The target was a methyl-accepting chemotaxis protein from Glycomyces, or possibly a single domain of it. Its binding site lay on helices, where a patch of alanines and other small or nonpolar residues was bordered by polar and charged side chains, many of them glutamates.

Target sequence: MASIDEVIASISANLDSVNELQGQIEASKAQVEEVLGQVQSLGIEAAANTLSVSKEQLEESSAMAAALVSKLEESRNSAETAKQA

The starting binder was a nanobody (VHH): QVQLVESGGGMVQPGGSLRLSCAASGFTSSDYYDSWVRRAPGKGPEWVSYILGSGSTTLYADSVKGRFTISRDNAKNTLYLQMNSLKPEDTALYYCARTPKKNILRRYWGQGTQVTVSS

Predicted complex (target, then binder):
Amino acid sequence: MASIDEVIASISANLDSVNELQGQIEASKAQVEEVLGQVQSLGIEAAANTLSVSKEQLEESSAMAAALVSKLEESRNSAETAKQA
Amino acid sequence: QVQLVESGGGMVQPGGSLRLSCAASGFTSSDYYDSWVRRAPGKGPEWVSYILGSGSTTLYADSVKGRFTISRDNAKNTLYLQMNSLKPEDTALYYCARTPKKNILRRYWGQGTQVTVSS
């Protein structure tokens, strides 16, 4: 049977995983920025526009990871409160 | 020494508006996400909004979409929350927070500013 301590530990592990994922998203964003610069210097306008959209979507994804951390912390606070009840 | 200081809270009637400010100082890096979080009486913290990048990317909780607007003035190092069409359920202590992009598990918090919406 899972305990409240196990629930708290599971949420804490998920927080670490989201932090690692956000770092991977930032790395993907950096790769898109590099290719965008190359495409812009070659004057390939349609590809540059599409890559700019991709970069913006990755920026939003990174922000969503930060918001997910906040939601997971809310869940952990609730579990910690139940432990003290 | 880093610091976040909120201001602009107060008492307002339902349907009213307030603009919160958060002045940041002492930060040596520009790689942060900025956010607003609120704590209503008897409840835990609830995130309200995030802003990132050049300031063009914003996220809102469903409960505030269309009524609240987050913005940032990089020259003044100040975060804003424009709150319109306020409801009694928006009553809370509002905090600004700054989250490093390199470690989204670490946040810097202000002291909070109280917003009270009542008739």

Residues are numbered sequentially along each chain, not by an antibody convention. All structures and outcomes were computed, so statements about binding describe the predicted quality of an interface that no experiment has tested.

All three of the nanobody's binding loops (CDRs) met the target, as did framework residue W47. The starting nanobody served as the first running best, and each design was made from the running best of the moment and compared with it.

## Design 1: Y50F

Binder Y50, in CDR2, rested against target A66 and A67 and hydrogen-bonded to S70 and the A66 backbone. Its substitution by phenylalanine was computed to be neutral, and the running best stood. F50 kept the alanine contacts but lost the hydrogen bonds, suggesting that the hydroxyl brought little net benefit.

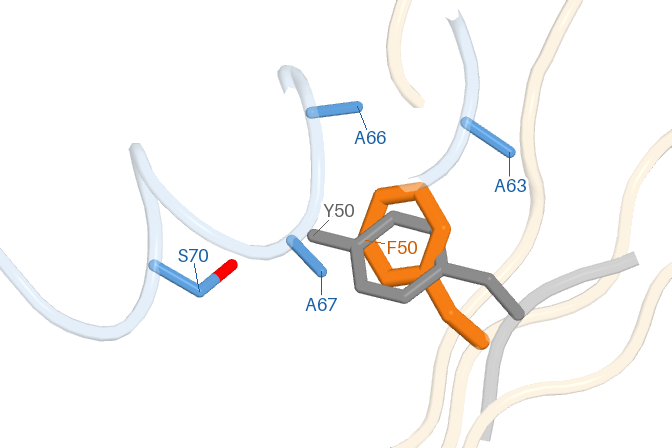
Y50F is shown near target A63, A66, A67 and S70, with the old side chain gray, the new one orange and target residues blue. The close-ups each come from a single predicted structure, whose polar contacts are dashed; the discussion ignores those that don't recur across predictions.

## Design 2: Y50Q and K101H

Y50Q removed the ring beside target A66 and A67, while K101H replaced a CDR3 lysine lying near the like charge of target K29. The pair made no appreciable computed difference and was not kept. Q50 touched target A67 and hydrogen-bonded to the A63 and A67 backbones, and H101 hydrogen-bonded to target E26. These polar contacts may simply have balanced what was lost.

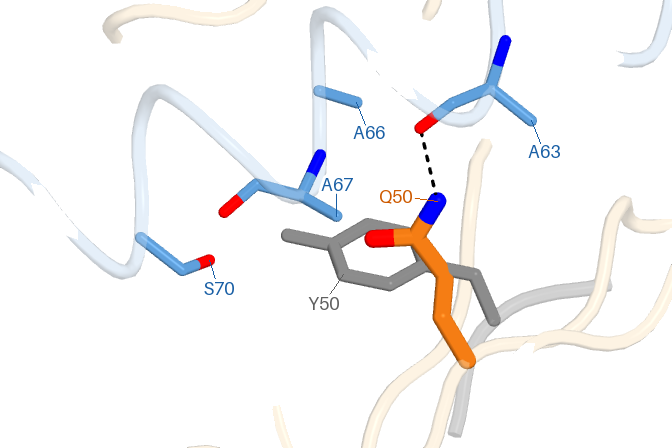
Y50Q is shown beside target A63, A66, A67 and S70.

## Design 3: Y50F and L59F

Y50F returned together with L59F, which replaced a CDR2 leucine touching target E60, A63 and M64. This combination was computed to be unfavorable, and the binder could not be placed reliably. Because Y50F alone had been neutral, the likelier cause was L59F, whose rigid ring may have fitted poorly where leucine had sat.

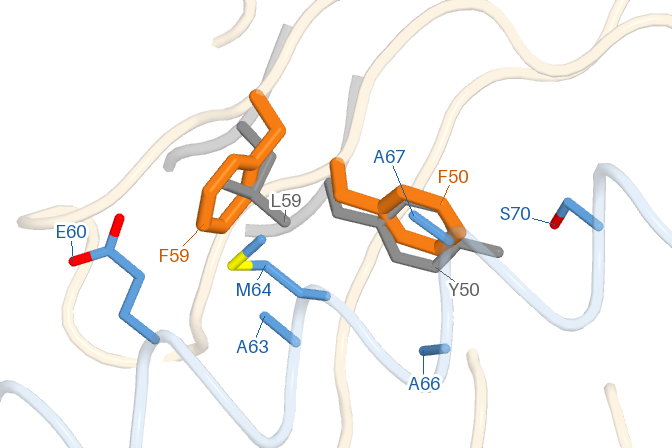
Y50F and L59F are shown with target E60, A63, M64, A66, A67 and S70.

## Design 4: I104N and L105H

In CDR3, I104 lay against target V18, N19, Q22, A65, A66 and V69, and L105 against target L15, N19 and V69. Substituting asparagine and histidine, respectively, was computed to be unfavorable. No dependable binding geometry emerged. Polar side chains probably suited this partly hydrophobic surface less well, although the two effects could not be separated.

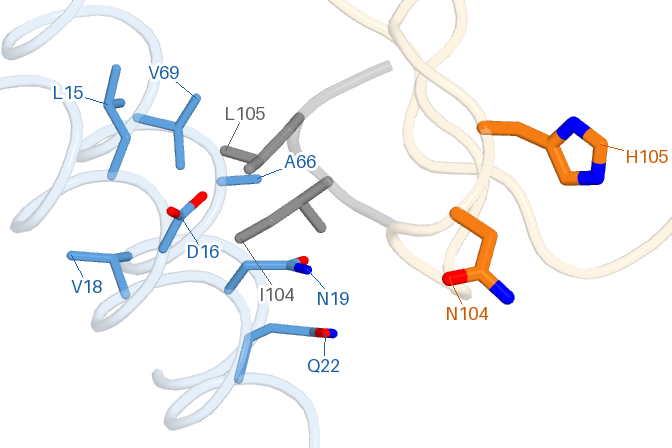
I104N and L105H are laid onto the earlier design's pose, near target L15, V18, N19, Q22, A66 and V69.

## Design 5: I104Y

I104Y put a large aromatic side chain in place of the isoleucine seated among target V18, Q22, A65, A66 and V69. The computed effect was unfavorable, and the binder's position was uncertain. Together with the previous design, this suggested a preference for a compact aliphatic residue here.

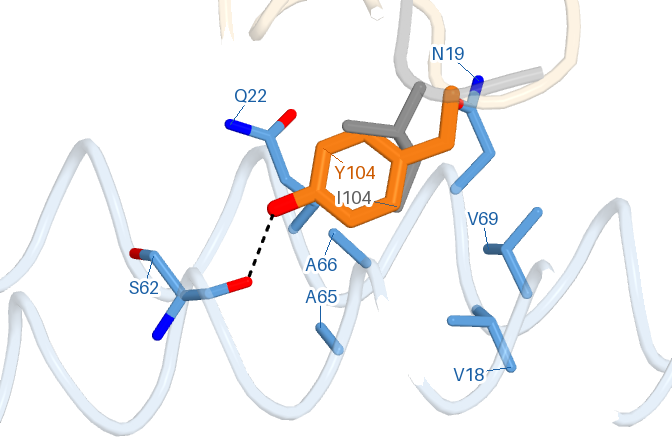
I104Y is shown among target V18, N19, Q22, A65, A66 and V69.

## Design 6: N103D

N103, in CDR3, hydrogen-bonded to target N19. Changing it to the similarly shaped but negatively charged aspartate was computed to be about neutral, and asparagine stayed. The modelled complex was too uncertain to show whether the hydrogen bond survived, so contacts could not explain the result.

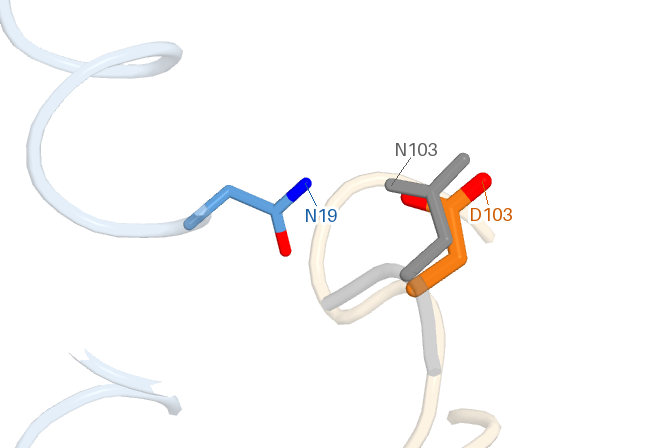
N103D is shown next to target N19.

## Design 7: T57V and R107K

T57V replaced a CDR2 threonine touching target E60. R107K replaced a CDR3 arginine that hydrogen-bonded to target S70 and formed a salt bridge with E73. Together they were computed to be favorable, and both entered the running best.

V57 still touched target E60, and K107 kept the salt bridge without the hydrogen bond. Valine has a methyl where threonine has a hydroxyl and may have been easier to bury, but neither substitution was tested alone.

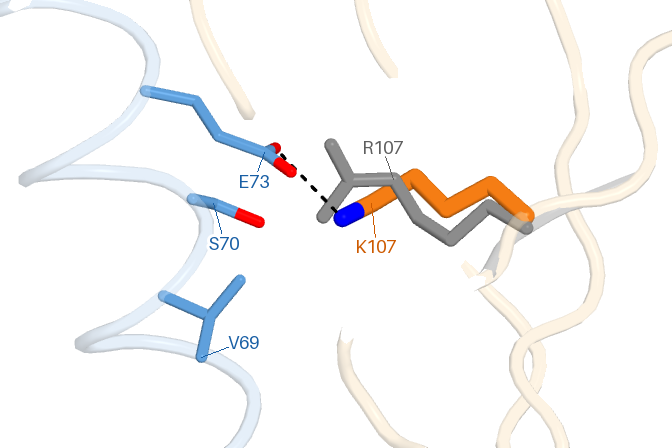
R107K is shown with target V69, S70 and E73.

## Design 8: Y33F and K101A

In the new running best, Y33 of CDR1 hydrogen-bonded to target S62 and touched A63 and A66. Binder K101, still near target K29, made a salt bridge with target E59 and a backbone hydrogen bond to Q22. Combining Y33F with K101A was computed to be strongly unfavorable, and it left no trustworthy model of the complex. Losing the hydroxyl, the positive charge or both may have removed important polar anchoring.

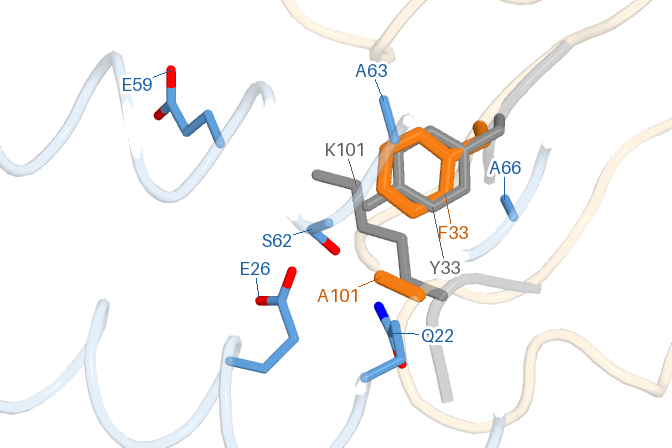
Y33F and K101A are shown with target Q22, E26, E59, S62, A63 and A66.

## Design 9: K107Y

Tyrosine replaced binder K107, the salt-bridge partner of target E73. The substitution was computed to be unfavorable by a wide margin. Its contacts could not be assigned with confidence, but arginine and lysine had both paired with the glutamate, so the loss of positive charge was a plausible cause.

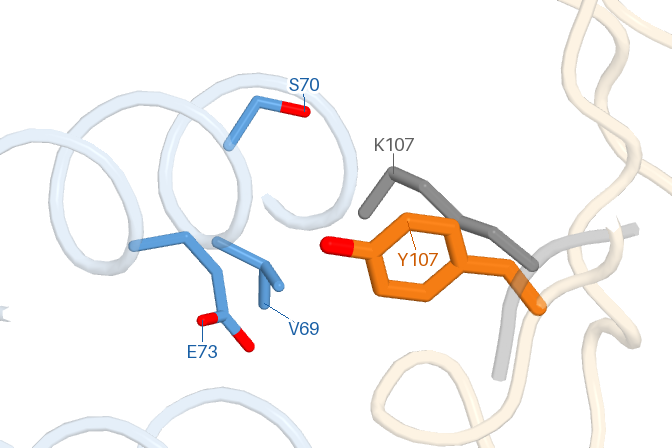
K107Y is shown near target V69, S70 and E73.

## Design 10: Y50L

Binder Y50 now lay against target A66, A67 and S70, still hydrogen-bonded to S70 and the A66 backbone. Leucine in its place was computed to be strongly favorable, and this design became the running best.

L50 touched only target A66 and made no hydrogen bonds, so the contacts alone did not explain the gain. A smaller nonpolar side chain may have fitted the alanine-rich helix more comfortably than a ring, without the cost of burying a polar group such as glutamine's amide.

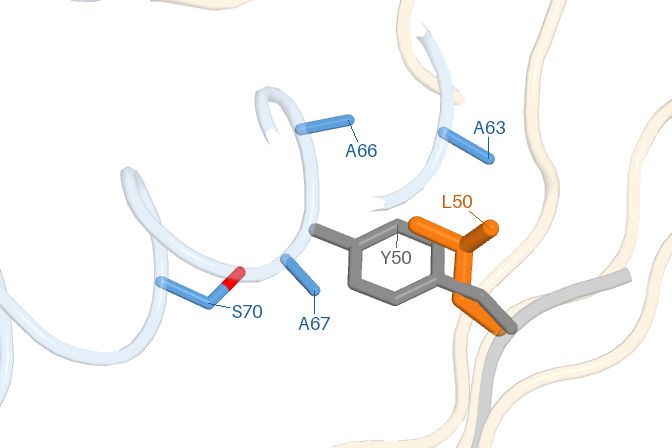
Y50L is shown beside target A63, A66, A67 and S70.

## Design 11: Y33W

Y33W enlarged the CDR1 residue that touched target A63 and A66 and hydrogen-bonded to S62 and the A63 backbone. The computed result was strongly unfavorable. W33 lay against target S62, A63 and A66 but made neither hydrogen bond. Extra aromatic surface apparently could not replace a well-placed hydroxyl, and the bulk itself may have interfered.

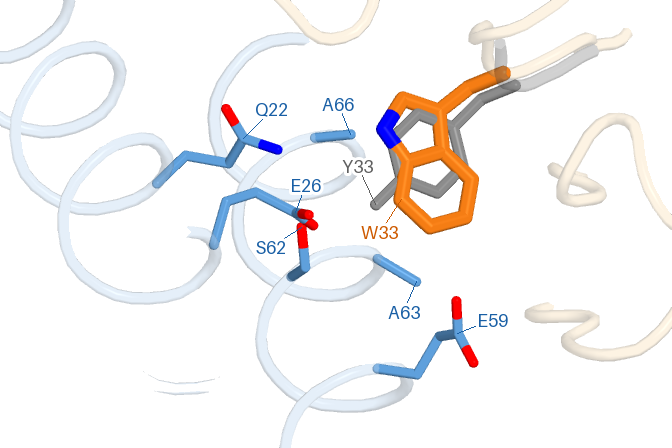
Y33W is shown with target Q22, E26, E59, S62, A63 and A66.

## Design 12: Y33Q and L50F

Y33Q replaced the tyrosine bonded to target S62 and A63, and L50F replaced the leucine touching target A66. The pair was computed to be highly unfavorable, with no reliable placement of the binder. Both could have contributed, since glutamine lacks tyrosine's reach and flat ring, and phenylalanine at position 50 had earlier only matched tyrosine.

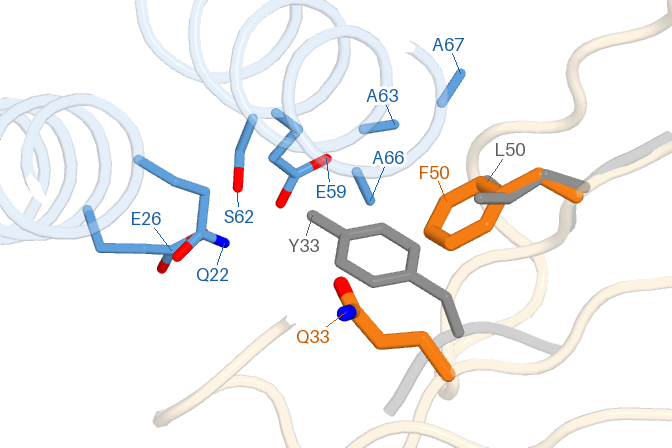
Y33Q and L50F are shown near target Q22, S62, A63, A66 and A67.

## Design 13: L50Y and V57S

L50Y restored tyrosine where leucine touched target A66, while V57S put serine where valine met target E59 and E60. These substitutions were computed to be strongly unfavorable.

Y50 regained its hydrogen bonds, but S57 only grazed target E60. Elsewhere, binder L52 gained contact with target A63, K101 lost both a salt bridge to target E26 and its proximity to K29, and N103 lost its bond to target N19. Reversing Y50L probably explained much of the decline, and the smaller, polar serine may have added to it.

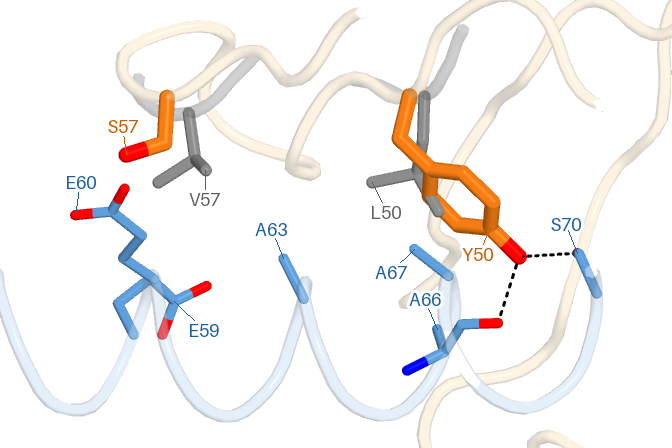
L50Y and V57S are shown with target E59, E60, A63, A66, A67 and S70.

## Design 14: L52T

L52, in CDR2, leaned against target E59. Its substitution by threonine was computed to be favorable and was carried into the running best.

T52 made only glancing contact with target E59 and A63. Binder V57 now reached target A63, Y33 exchanged its hydrogen bond to the A63 backbone for one to target Q22, and K101 lost its salt bridge to target E26. A smaller, more polar residue beside the glutamate may have let its neighbors settle more favorably.

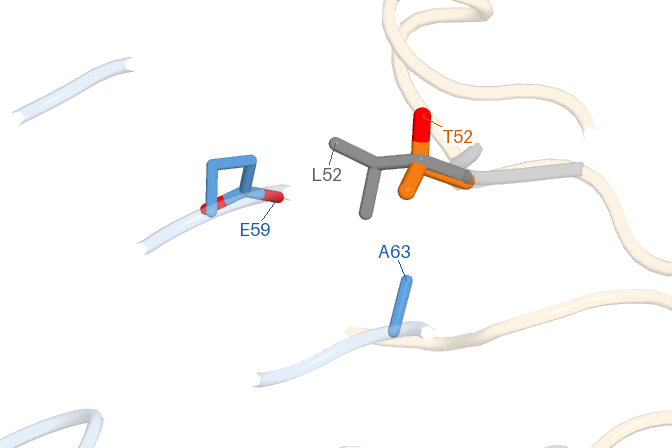
L52T is shown beside target E59 and A63.

## Design 15: K101R

Binder K101 at this stage paired with target E59 and remained close to K29. Arginine here was computed to be roughly equivalent, so lysine was retained. R101 formed salt bridges with target E26 and E59 and a backbone hydrogen bond to Q22. The nearby like charge persisted, however, and the cost of stripping water from charged groups may have offset the added pairing.

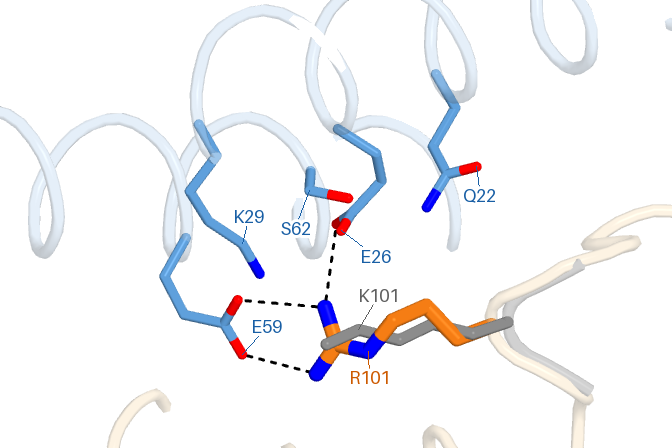
K101R is shown among target Q22, E26, K29, E59 and S62.

## Design 16: L50T

L50T shortened the binder side chain that now rested on target A66 and A67. It was computed to be unfavorable. T50 scarcely reached target A67, although Y33 gained packing against target S62. Threonine was probably too short and polar to cover the alanines as leucine had.

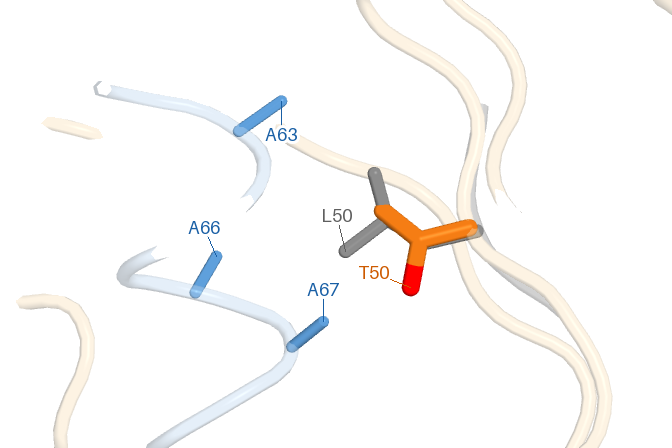
L50T is shown near target A63, A66 and A67.

## The final design and the target's preferences

Design 14 was the best overall, carrying Y50L, L52T, T57V and R107K. It was computed to be far more favorable than the starting nanobody, and its interface was predicted with confidence.

Final sequence: QVQLVESGGGMVQPGGSLRLSCAASGFTSSDYYDSWVRRAPGKGPEWVSLITGSGSVTLYADSVKGRFTISRDNAKNTLYLQMNSLKPEDTALYYCARTPKKNILRKYWGQGTQVTVSS

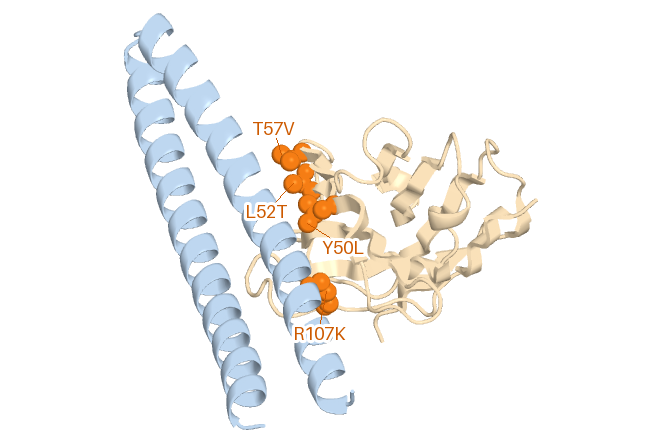
The whole final complex is shown with the target pale blue, the binder pale orange and the side chains that differ from the start as orange spheres.

The predictions favored medium-sized aliphatic side chains over the target's nonpolar surface. Binder L50 covered target A66 and A67, L59 met A63 and M64, and I104 and L105 covered the region around target N19 and V69. Nearby, the preferred CDR2 had threonine at 52 and valine at 57, though valine's own contribution was never isolated. Framework W47 lay against target A67, S70 and K71, and P45 against target N77, but neither was varied.

Among the polar contacts, the predictions favored tyrosine at binder position 33, hydrogen-bonded to target Q22 and S62, and a positive charge at 107, opposite target E73. Position 101 accepted lysine or arginine near target E59, while 103 showed no clear preference between asparagine and aspartate.

The predictions argued against aromatic residues at binder positions 50, 104, 107 and probably 59, and against threonine at 50, replacing Y33, or making 104 and 105 polar together. Added hydrogen bonds or salt bridges did not in themselves improve predicted binding, and over the target's alanines a nonpolar side chain of suitable size appeared to matter more.